Mutating a nanobody against an EthD domain-containing protein

How can a binder cover a surface where oily and charged side chains lie close together? This site on an EthD domain-containing protein from leotiomyceta offered valine, proline, alanine and leucine, which are readily buried, alongside arginine and glutamate, which need water or a polar partner. All structures and outcomes below came from a structural model, so they are plausible predictions that have not been checked by measurement.

Target sequence: MTATYTNLYPREAEFNGNYYVNTHMALAAELLGPSVLVSWELYRLPDDAPFSYEIAVTWASAEARQRALESDAGQTLARDVVNFSRMPPIVMLRRPLACGGP

Starting nanobody: QVQLVESGGGLVQAGGSLRLSCAASGATVEGLTMTWFRQAPGKEREFVAAVVGFFDETTYLPSVKGRFTISRDNAKNTVYLQMSSLKPEDTAVYYCGGGFGFNFYLEEDIRYWGQGTQVTVSS

A model of the two together, with the target as the first chain:
């Protein structure tokens, strides 16, 4: 079962979206591959919000994410965060409660 | 396999100071988000302080901010909690916690735990 984590970057982090998209996530795709890192979505938040960007990252499972975080690849990617953000993100597992539509 | 071992707890009078140590093996503390939690008798384990992996960013429980300082010594692969101006309400078992990634606030965010060290603050 896939697991999606919300990553929120504070406004003070001065998040570099071009680096994130073109360098960090290219490196993530290379090091982890699609069997571990399923997808990601980058969102710019309103200028008056306390967070400037949200990234929803979908992993193959919470266990696959944990193994990735503990790996050399995952540690390389965690270290790379300092290259596009002055502050660490706040990271939260999304637990689905409901969905709907008309 | 990451292992965490706390030391430095003890009995101290109110207003006193203690320094807790958490020695890590199996990973470097530079890359780990390192935390301290505490648990008083009959209470839930509560967050005290964190230093986030690869960052110098620190976070503190509001009631200890200004009195407690978390620090990382990469050469010794050890994290410290310097506690000053101790109060009887600080009496608890203090646990060192760690994990890869940037999560730290909840007990469930912590992957690796030490055994805990008792701090008792007498009035």
């Amino acid at each position: 079962m896939t697991a999606t984590y919300t990553n929120l970057y504070p406004r003070e982090a001065e998040f570099n979206g071009n680096y994130y998209v073109n360098t960090h996530m290219a490196l993530a795709a290379e090091l982890l591959g699609p069997s571990v890192l399923v997808s990601w979505e980058l969102y710019r938040l309103p200028d008056d919000a306390p967070f400037s960007y949200e990234i929803a990252v979908t992993w193959a499972s919470a266990e696959a994410r944990q193994r990735a975080l503990e790996s050399d690849a995952g540690q390389t990617l965690a270290r790379d965060v300092v290259n596009f953000s002055r502050m660490p993100p706040i990271v939260m597992l999304r637990r689905p409660l409901a969905c709907g539509g008309p | 396999q990451v292992q965490l071992v706390e030391s430095g707890g003890g009995l101290v009078q109110a207003g006193g100071s203690l320094r807790l140590s958490c020695a890590a093996s199996g990973a470097t503390v530079e890359g780990l988000t390192m935390t301290w939690f505490r648990q008083a008798p009959g209470k839930e384990r509560e967050f005290v302080a964190a230093v986030v992996g690869f960052f110098d960013e620190t976070t503190y429980l509001p009631s200890v901010k200004g009195r407690f300082t978390i620090s990382r010594d990469n050469a010794k692969n050890t994290v410290y909690l310097q506690m000053s101006s101790l109060k009887p309400e600080d009496t608890a078992v203090y646990y060192c916690g760690g994990g890869f990634g940037f999560n730290f606030y909840l007990e469930e965010d912590i992957r690796y735990w030490g055994q805990g060290t008792q701090v008792t603050v007498s009035s």

Numbering runs sequentially along each chain, not by an antibody scheme. At the start, the binder's CDR1 paired E30 with target R79, and CDR2 lay against the stretch from target A78 to P88. CDR3 reached from the helix around target E70 to the strand carrying V91. This nanobody was the first working design.

1. The first design carried F100Y/R111K in CDR3. Binder F100 had rested on target L69, E70 and Q75, while R111 touched Q66 and formed a salt bridge with E70. The calculation had no real preference, and neither mutation was kept. Y100 met the same residues, K111 held the bridge but left Q66, and binder F54 gained target Q75. Preserving the ring and the charge apparently sufficed.

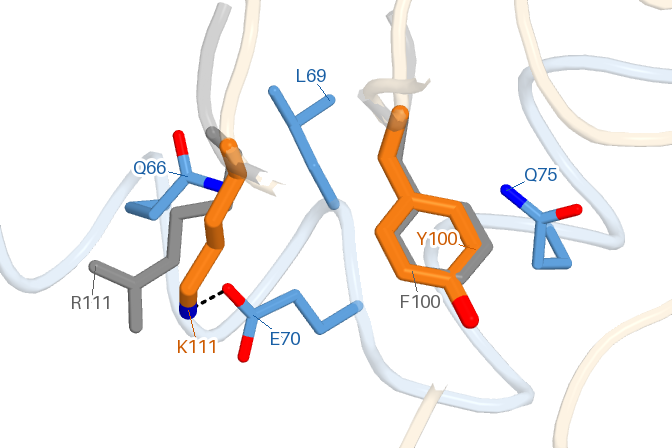
F100Y/R111K beside target Q66, L69, E70 and Q75, with old side chains gray, new ones orange and target residues blue. Each close-up shows one of several predicted models, with close polar atoms joined by dashes; the text follows the consensus of the predictions, so the two can differ.

2. E57G/Y112F altered E57 in CDR2, which lay against target P88, and Y112 in CDR3, which grazed target E70. The pair was disfavored and dropped. Neither new residue made steady contact. Glycine may have cost both packing and backbone rigidity, although the lost tyrosine hydroxyl could also have mattered.

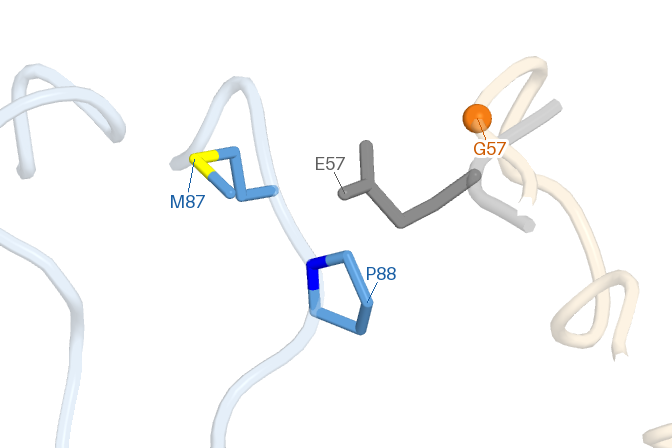
E57G beside target M87 and P88.

3. Next came F55D/E57M/N103G. In CDR2, F55 had covered target V81, V82, R86, M87 and P88, and E57 touched P88; in CDR3, N103 lay on target V91 and hydrogen-bonded to its backbone. The calculation strongly disfavored this design. The binder shifted: D55 touched only V82, M57 took over the former phenylalanine site, and G103 merely brushed target R65. The bridge from binder E30 to target R79 was among the other losses. A charged aspartate probably suited this largely nonpolar patch poorly.

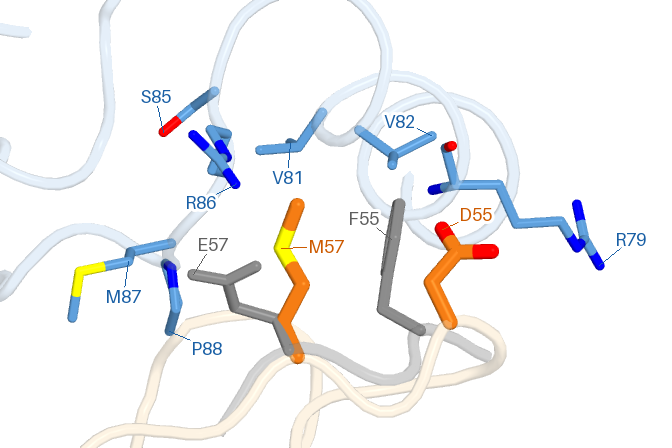
F55D/E57M near target V81, V82, R86, M87 and P88, with the old binder laid onto the new pose.

4. F100Y/N103Q changed the ring on target L69, E70 and Q75 and the amide bonded to target V91. This design was favored and became the working design. Y100 kept the same neighbors, while Q103 stayed against V91 and now hydrogen-bonded to target R65. Glutamine's extra methylene plausibly gave its amide useful reach, though the mutation was not tested alone.

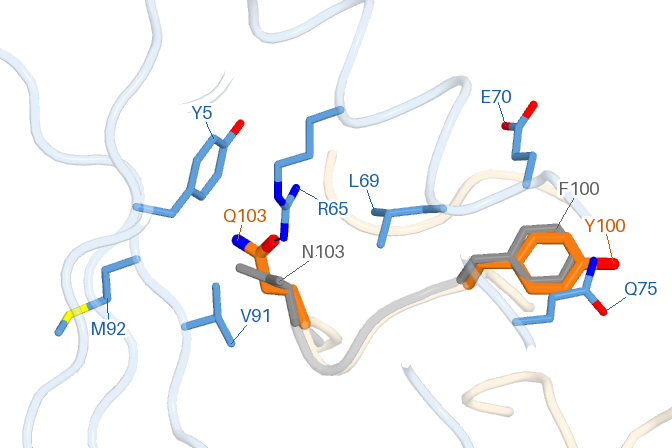
F100Y/N103Q among target R65, L69, E70, Q75 and V91.

5. In E57Y/L106E, the old glutamate had touched target P88, and the CDR3 leucine had no stable partner. The result was about even, so the working design stood. Y57 spread over target M87 and P88, E106 made no steady contact, and binder F102 lost target V91. Gain and loss may have canceled.

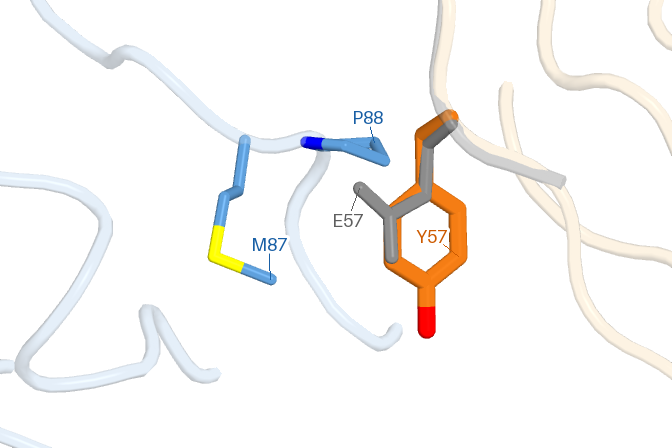
E57Y beside target M87 and P88.

6. F55L/Y100F/R111L replaced the ring on the target's V81 to P88 patch, the tyrosine on L69, E70 and Q75, and the arginine paired with E70. It was heavily disfavored, and the model could not place the binder reliably. Since phenylalanine had already served at binder position 100, the smaller side chain at 55 or the lost charge at 111 seemed the likelier cause.

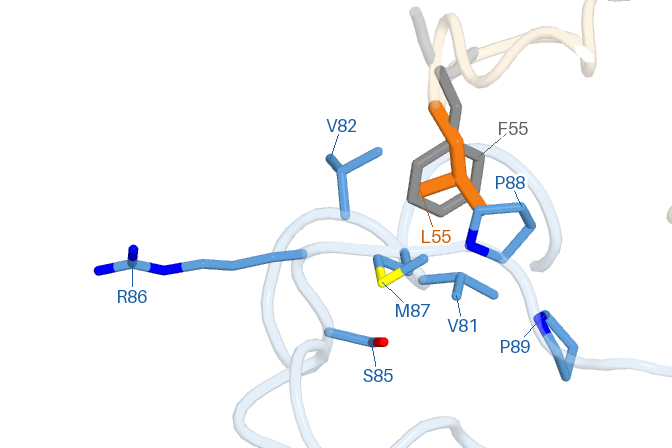
F55L near target V81, V82, M87 and P88, with the variant laid onto the earlier design's pose.

7. Y100F/F104Y removed a hydroxyl from the ring on target L69, E70 and Q75 and added one to a CDR3 ring without steady contact. The calculation was indifferent, and nothing was carried forward. Contacts at both positions were unchanged, suggesting that the hydroxyl at binder position 100 contributed little.

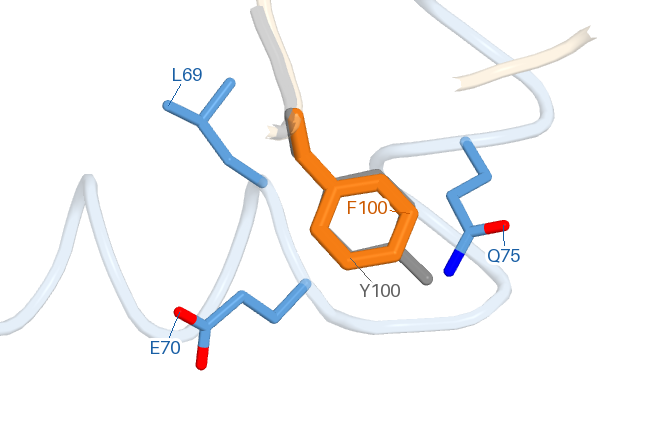
Y100F against target L69, E70 and Q75.

8. With F55S/Q103F, the binder exchanged its ring on the target's V81 to P88 patch and its glutamine on target R65 and V91. The calculation came down firmly against it, and no dependable pose emerged. Either mutation could have been responsible: serine offers little nonpolar surface, and a phenylalanine side chain cannot replace the amide's hydrogen bond.

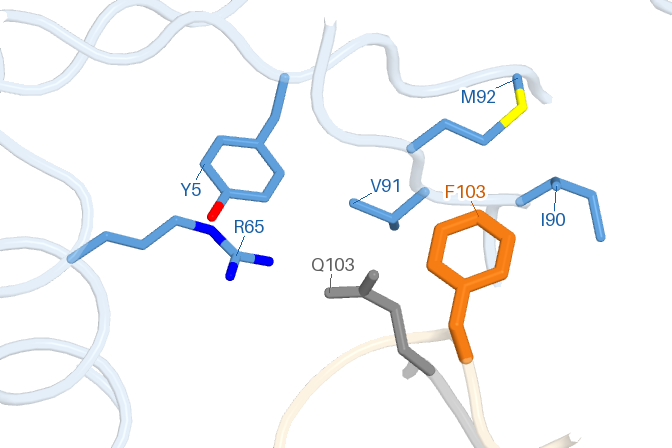
Q103F near target Y5, R65 and V91, with the variant laid onto the earlier design's pose.

9. E57Y/Y105R replaced the glutamate on target P88 and a CDR3 tyrosine with no lasting contact. The calculation favored it, and both mutations entered the working design. As in design 5, Y57 covered target M87 and P88 while binder F102 lost V91. R105 found no steady partner, so the contacts did not explain why the two designs fared differently.

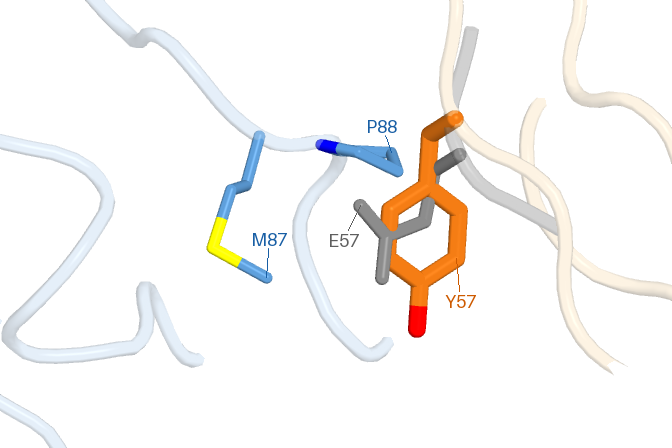
E57Y next to target M87 and P88.

10. F54L/F102I made two aromatic side chains aliphatic. F54 in CDR2 had lain on target A78 and R79, and F102 in CDR3 on A78, V81, P88 and P89. The design was strongly disfavored and gave no trustworthy pose. Smaller, branched side chains perhaps could not cover what the flat rings had.

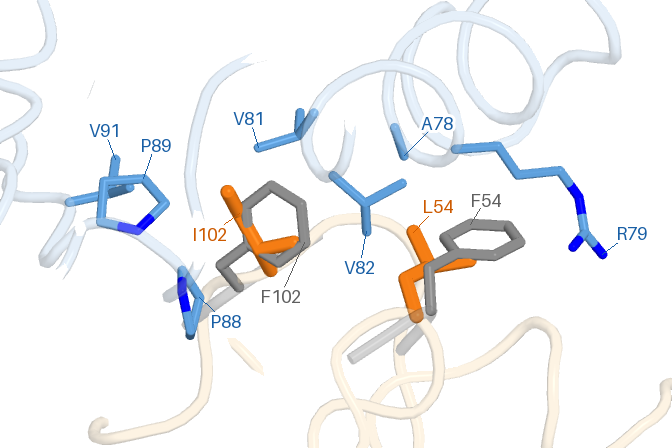
F54L/F102I near target A78, R79, V81, P88 and P89.

11. Before Y57R/Q103G, the tyrosine had covered target M87 and P88, and the glutamine had engaged target R65 and V91. The calculation disfavored the change. R57 still reached M87 and P88, but G103 held no steady contact, which pointed to the missing glutamine without clearing the arginine.

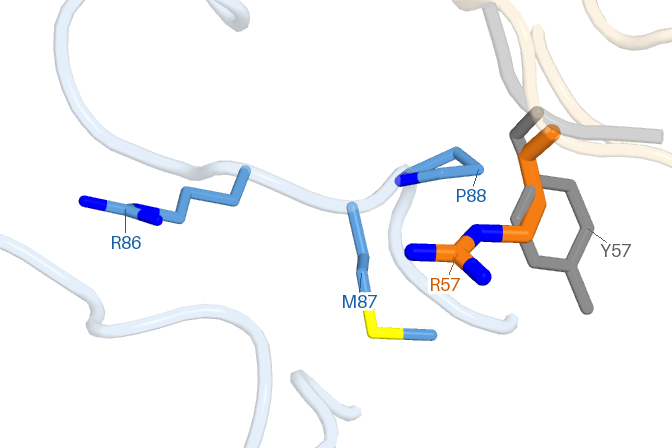
Y57R beside target R86, M87 and P88.

12. G99T/Y100F/F104Y changed CDR3 residues of which only Y100 had steadily touched the target, at L69, E70 and Q75. It was favored and became the working design. F100 kept those contacts, and T99 and Y104 added none, leaving the gain unexplained by contacts. Threonine may have stiffened the loop, since the other two mutations had been neutral in design 7, albeit in a different background.

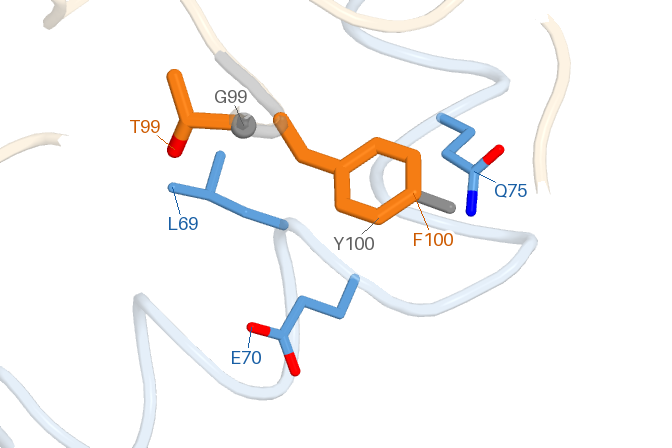
G99T/Y100F near target L69, E70 and Q75.

13. F54L/F102A/R111S replaced the ring on target A78 and R79, the ring on A78, V81, P88 and P89, and the arginine on Q66 and E70. It was disfavored by a wide margin, with the binder's placement left uncertain. Shedding nonpolar surface and a charge pair together probably removed too much of the interface.

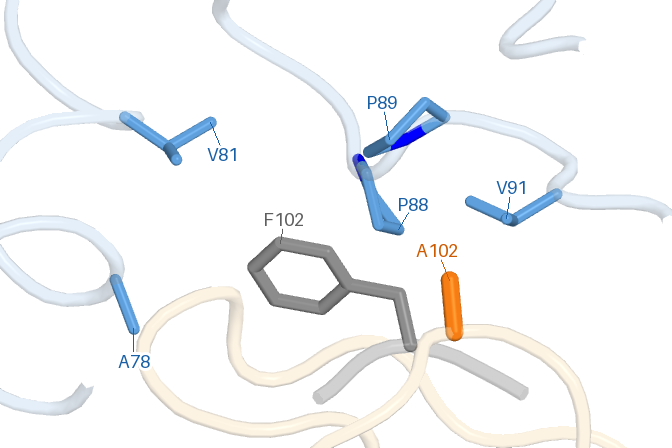
F102A among target A78, V81, P88 and P89.

14. In F54G/F100L, the first ring had rested on target A78 and R79 and the second on L69, E70 and Q75. The calculation sharply disfavored the pair. G54 only grazed target V82, L100 no longer reached L69, and binder E30 lost its bridge to R79. The rings may therefore have helped position that bridge as well as burying surface.

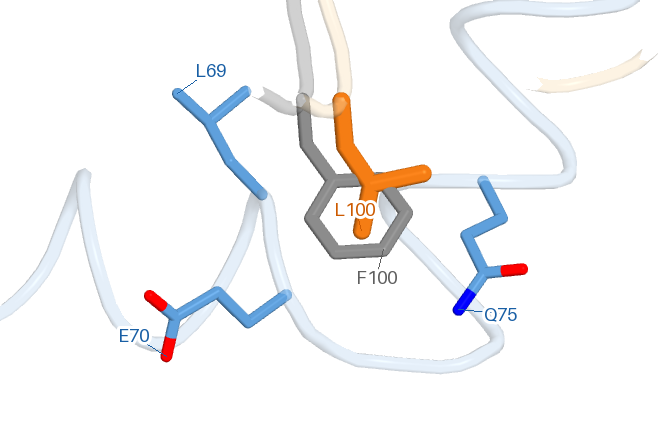
F100L against target L69, E70 and Q75.

15. F100Y/Q103N modified the ring on target L69, E70 and Q75 and shortened the glutamine, which by now touched target Y5 as well as V91 and R65. This design was disfavored. Y100 kept its neighbors and N103 retained V91 and the hydrogen bond to R65, but the Y5 contact and the bridge from binder E30 to target R79 disappeared. As in design 4, the longer amide seemed the better fit.

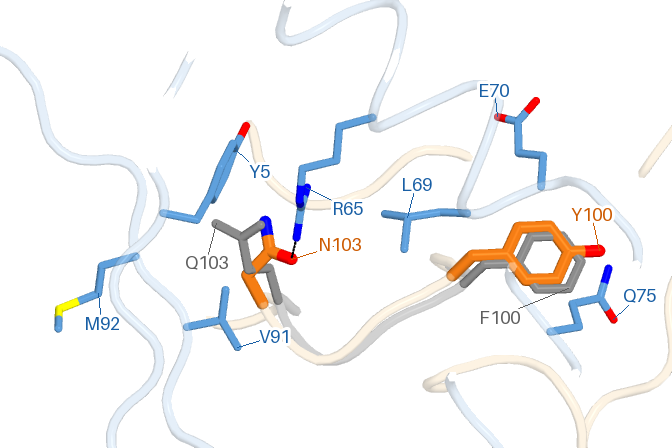
F100Y/Q103N among target Y5, R65, L69, E70, Q75 and V91.

16. Y57I/Q103G replaced the tyrosine on target M87 and P88 and the glutamine on target Y5, R65 and V91. The calculation strongly disfavored it. I57 preserved the tyrosine's contacts, whereas G103 kept none of the glutamine's. A new hydrogen bond from binder Y112 to target E70 evidently did not compensate.

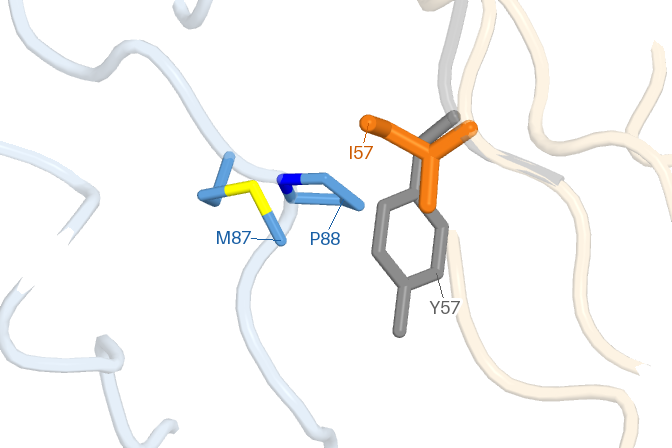
Y57I beside target M87 and P88.

17. F54W/F55L/F102L enlarged the ring on target A78 and R79 and swapped out those on the V81 to P88 patch and on A78, V81, P88 and P89. It was heavily disfavored. W54 kept its partners, but L55 lost target R86 and M87, L102 lost A78 and V81, and binder E30 parted from R79. Leucine was probably too small, though tryptophan's bulk may also have hurt.

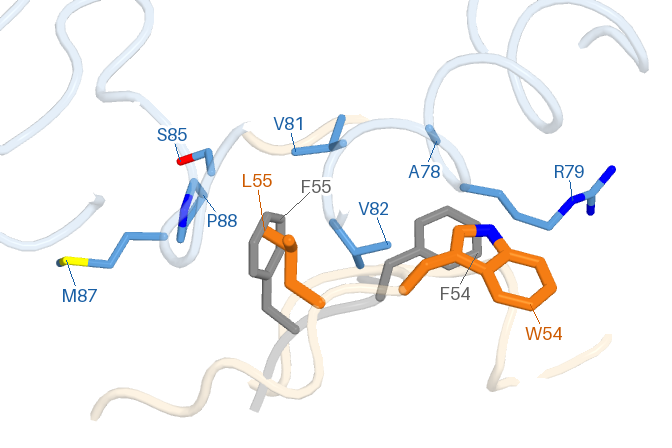
F54W/F55L near target A78, R79, V81, V82, M87 and P88.

Design 12 was the best overall, and the calculation strongly favored it over the start, with a confidently predicted interface. It carried E57Y/G99T/N103Q/F104Y/Y105R, position 100 having returned to phenylalanine.

Final nanobody: QVQLVESGGGLVQAGGSLRLSCAASGATVEGLTMTWFRQAPGKEREFVAAVVGFFDYTTYLPSVKGRFTISRDNAKNTVYLQMSSLKPEDTAVYYCGGTFGFQYRLEEDIRYWGQGTQVTVSS

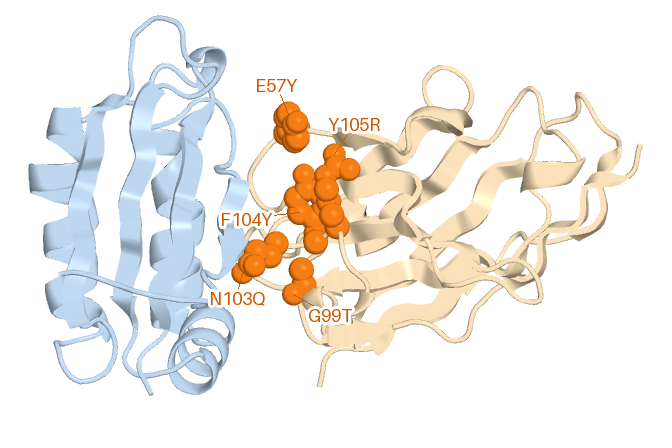
The final complex, with the target pale blue, the binder pale orange and side chains that differ from the start as orange spheres.

The predictions favored an aromatic core in the binder: F54 on target A78 and R79, F55 across the V81 to P88 patch, F102 between A78 and the prolines, and phenylalanine or tyrosine at 100 against L69, E70 and Q75. Around it, they favored Q103 reaching target Y5, R65 and V91, and the best design placed Y57 on M87 and P88. It also retained complementary charges, binder E30 with target R79 and binder R111 with target E70, where lysine appeared tolerable. The predictions argued against shrinking the core rings, putting small polar residues at 55, or using glycine at 54, 57 or 103, although each of these changes was seen only alongside other mutations.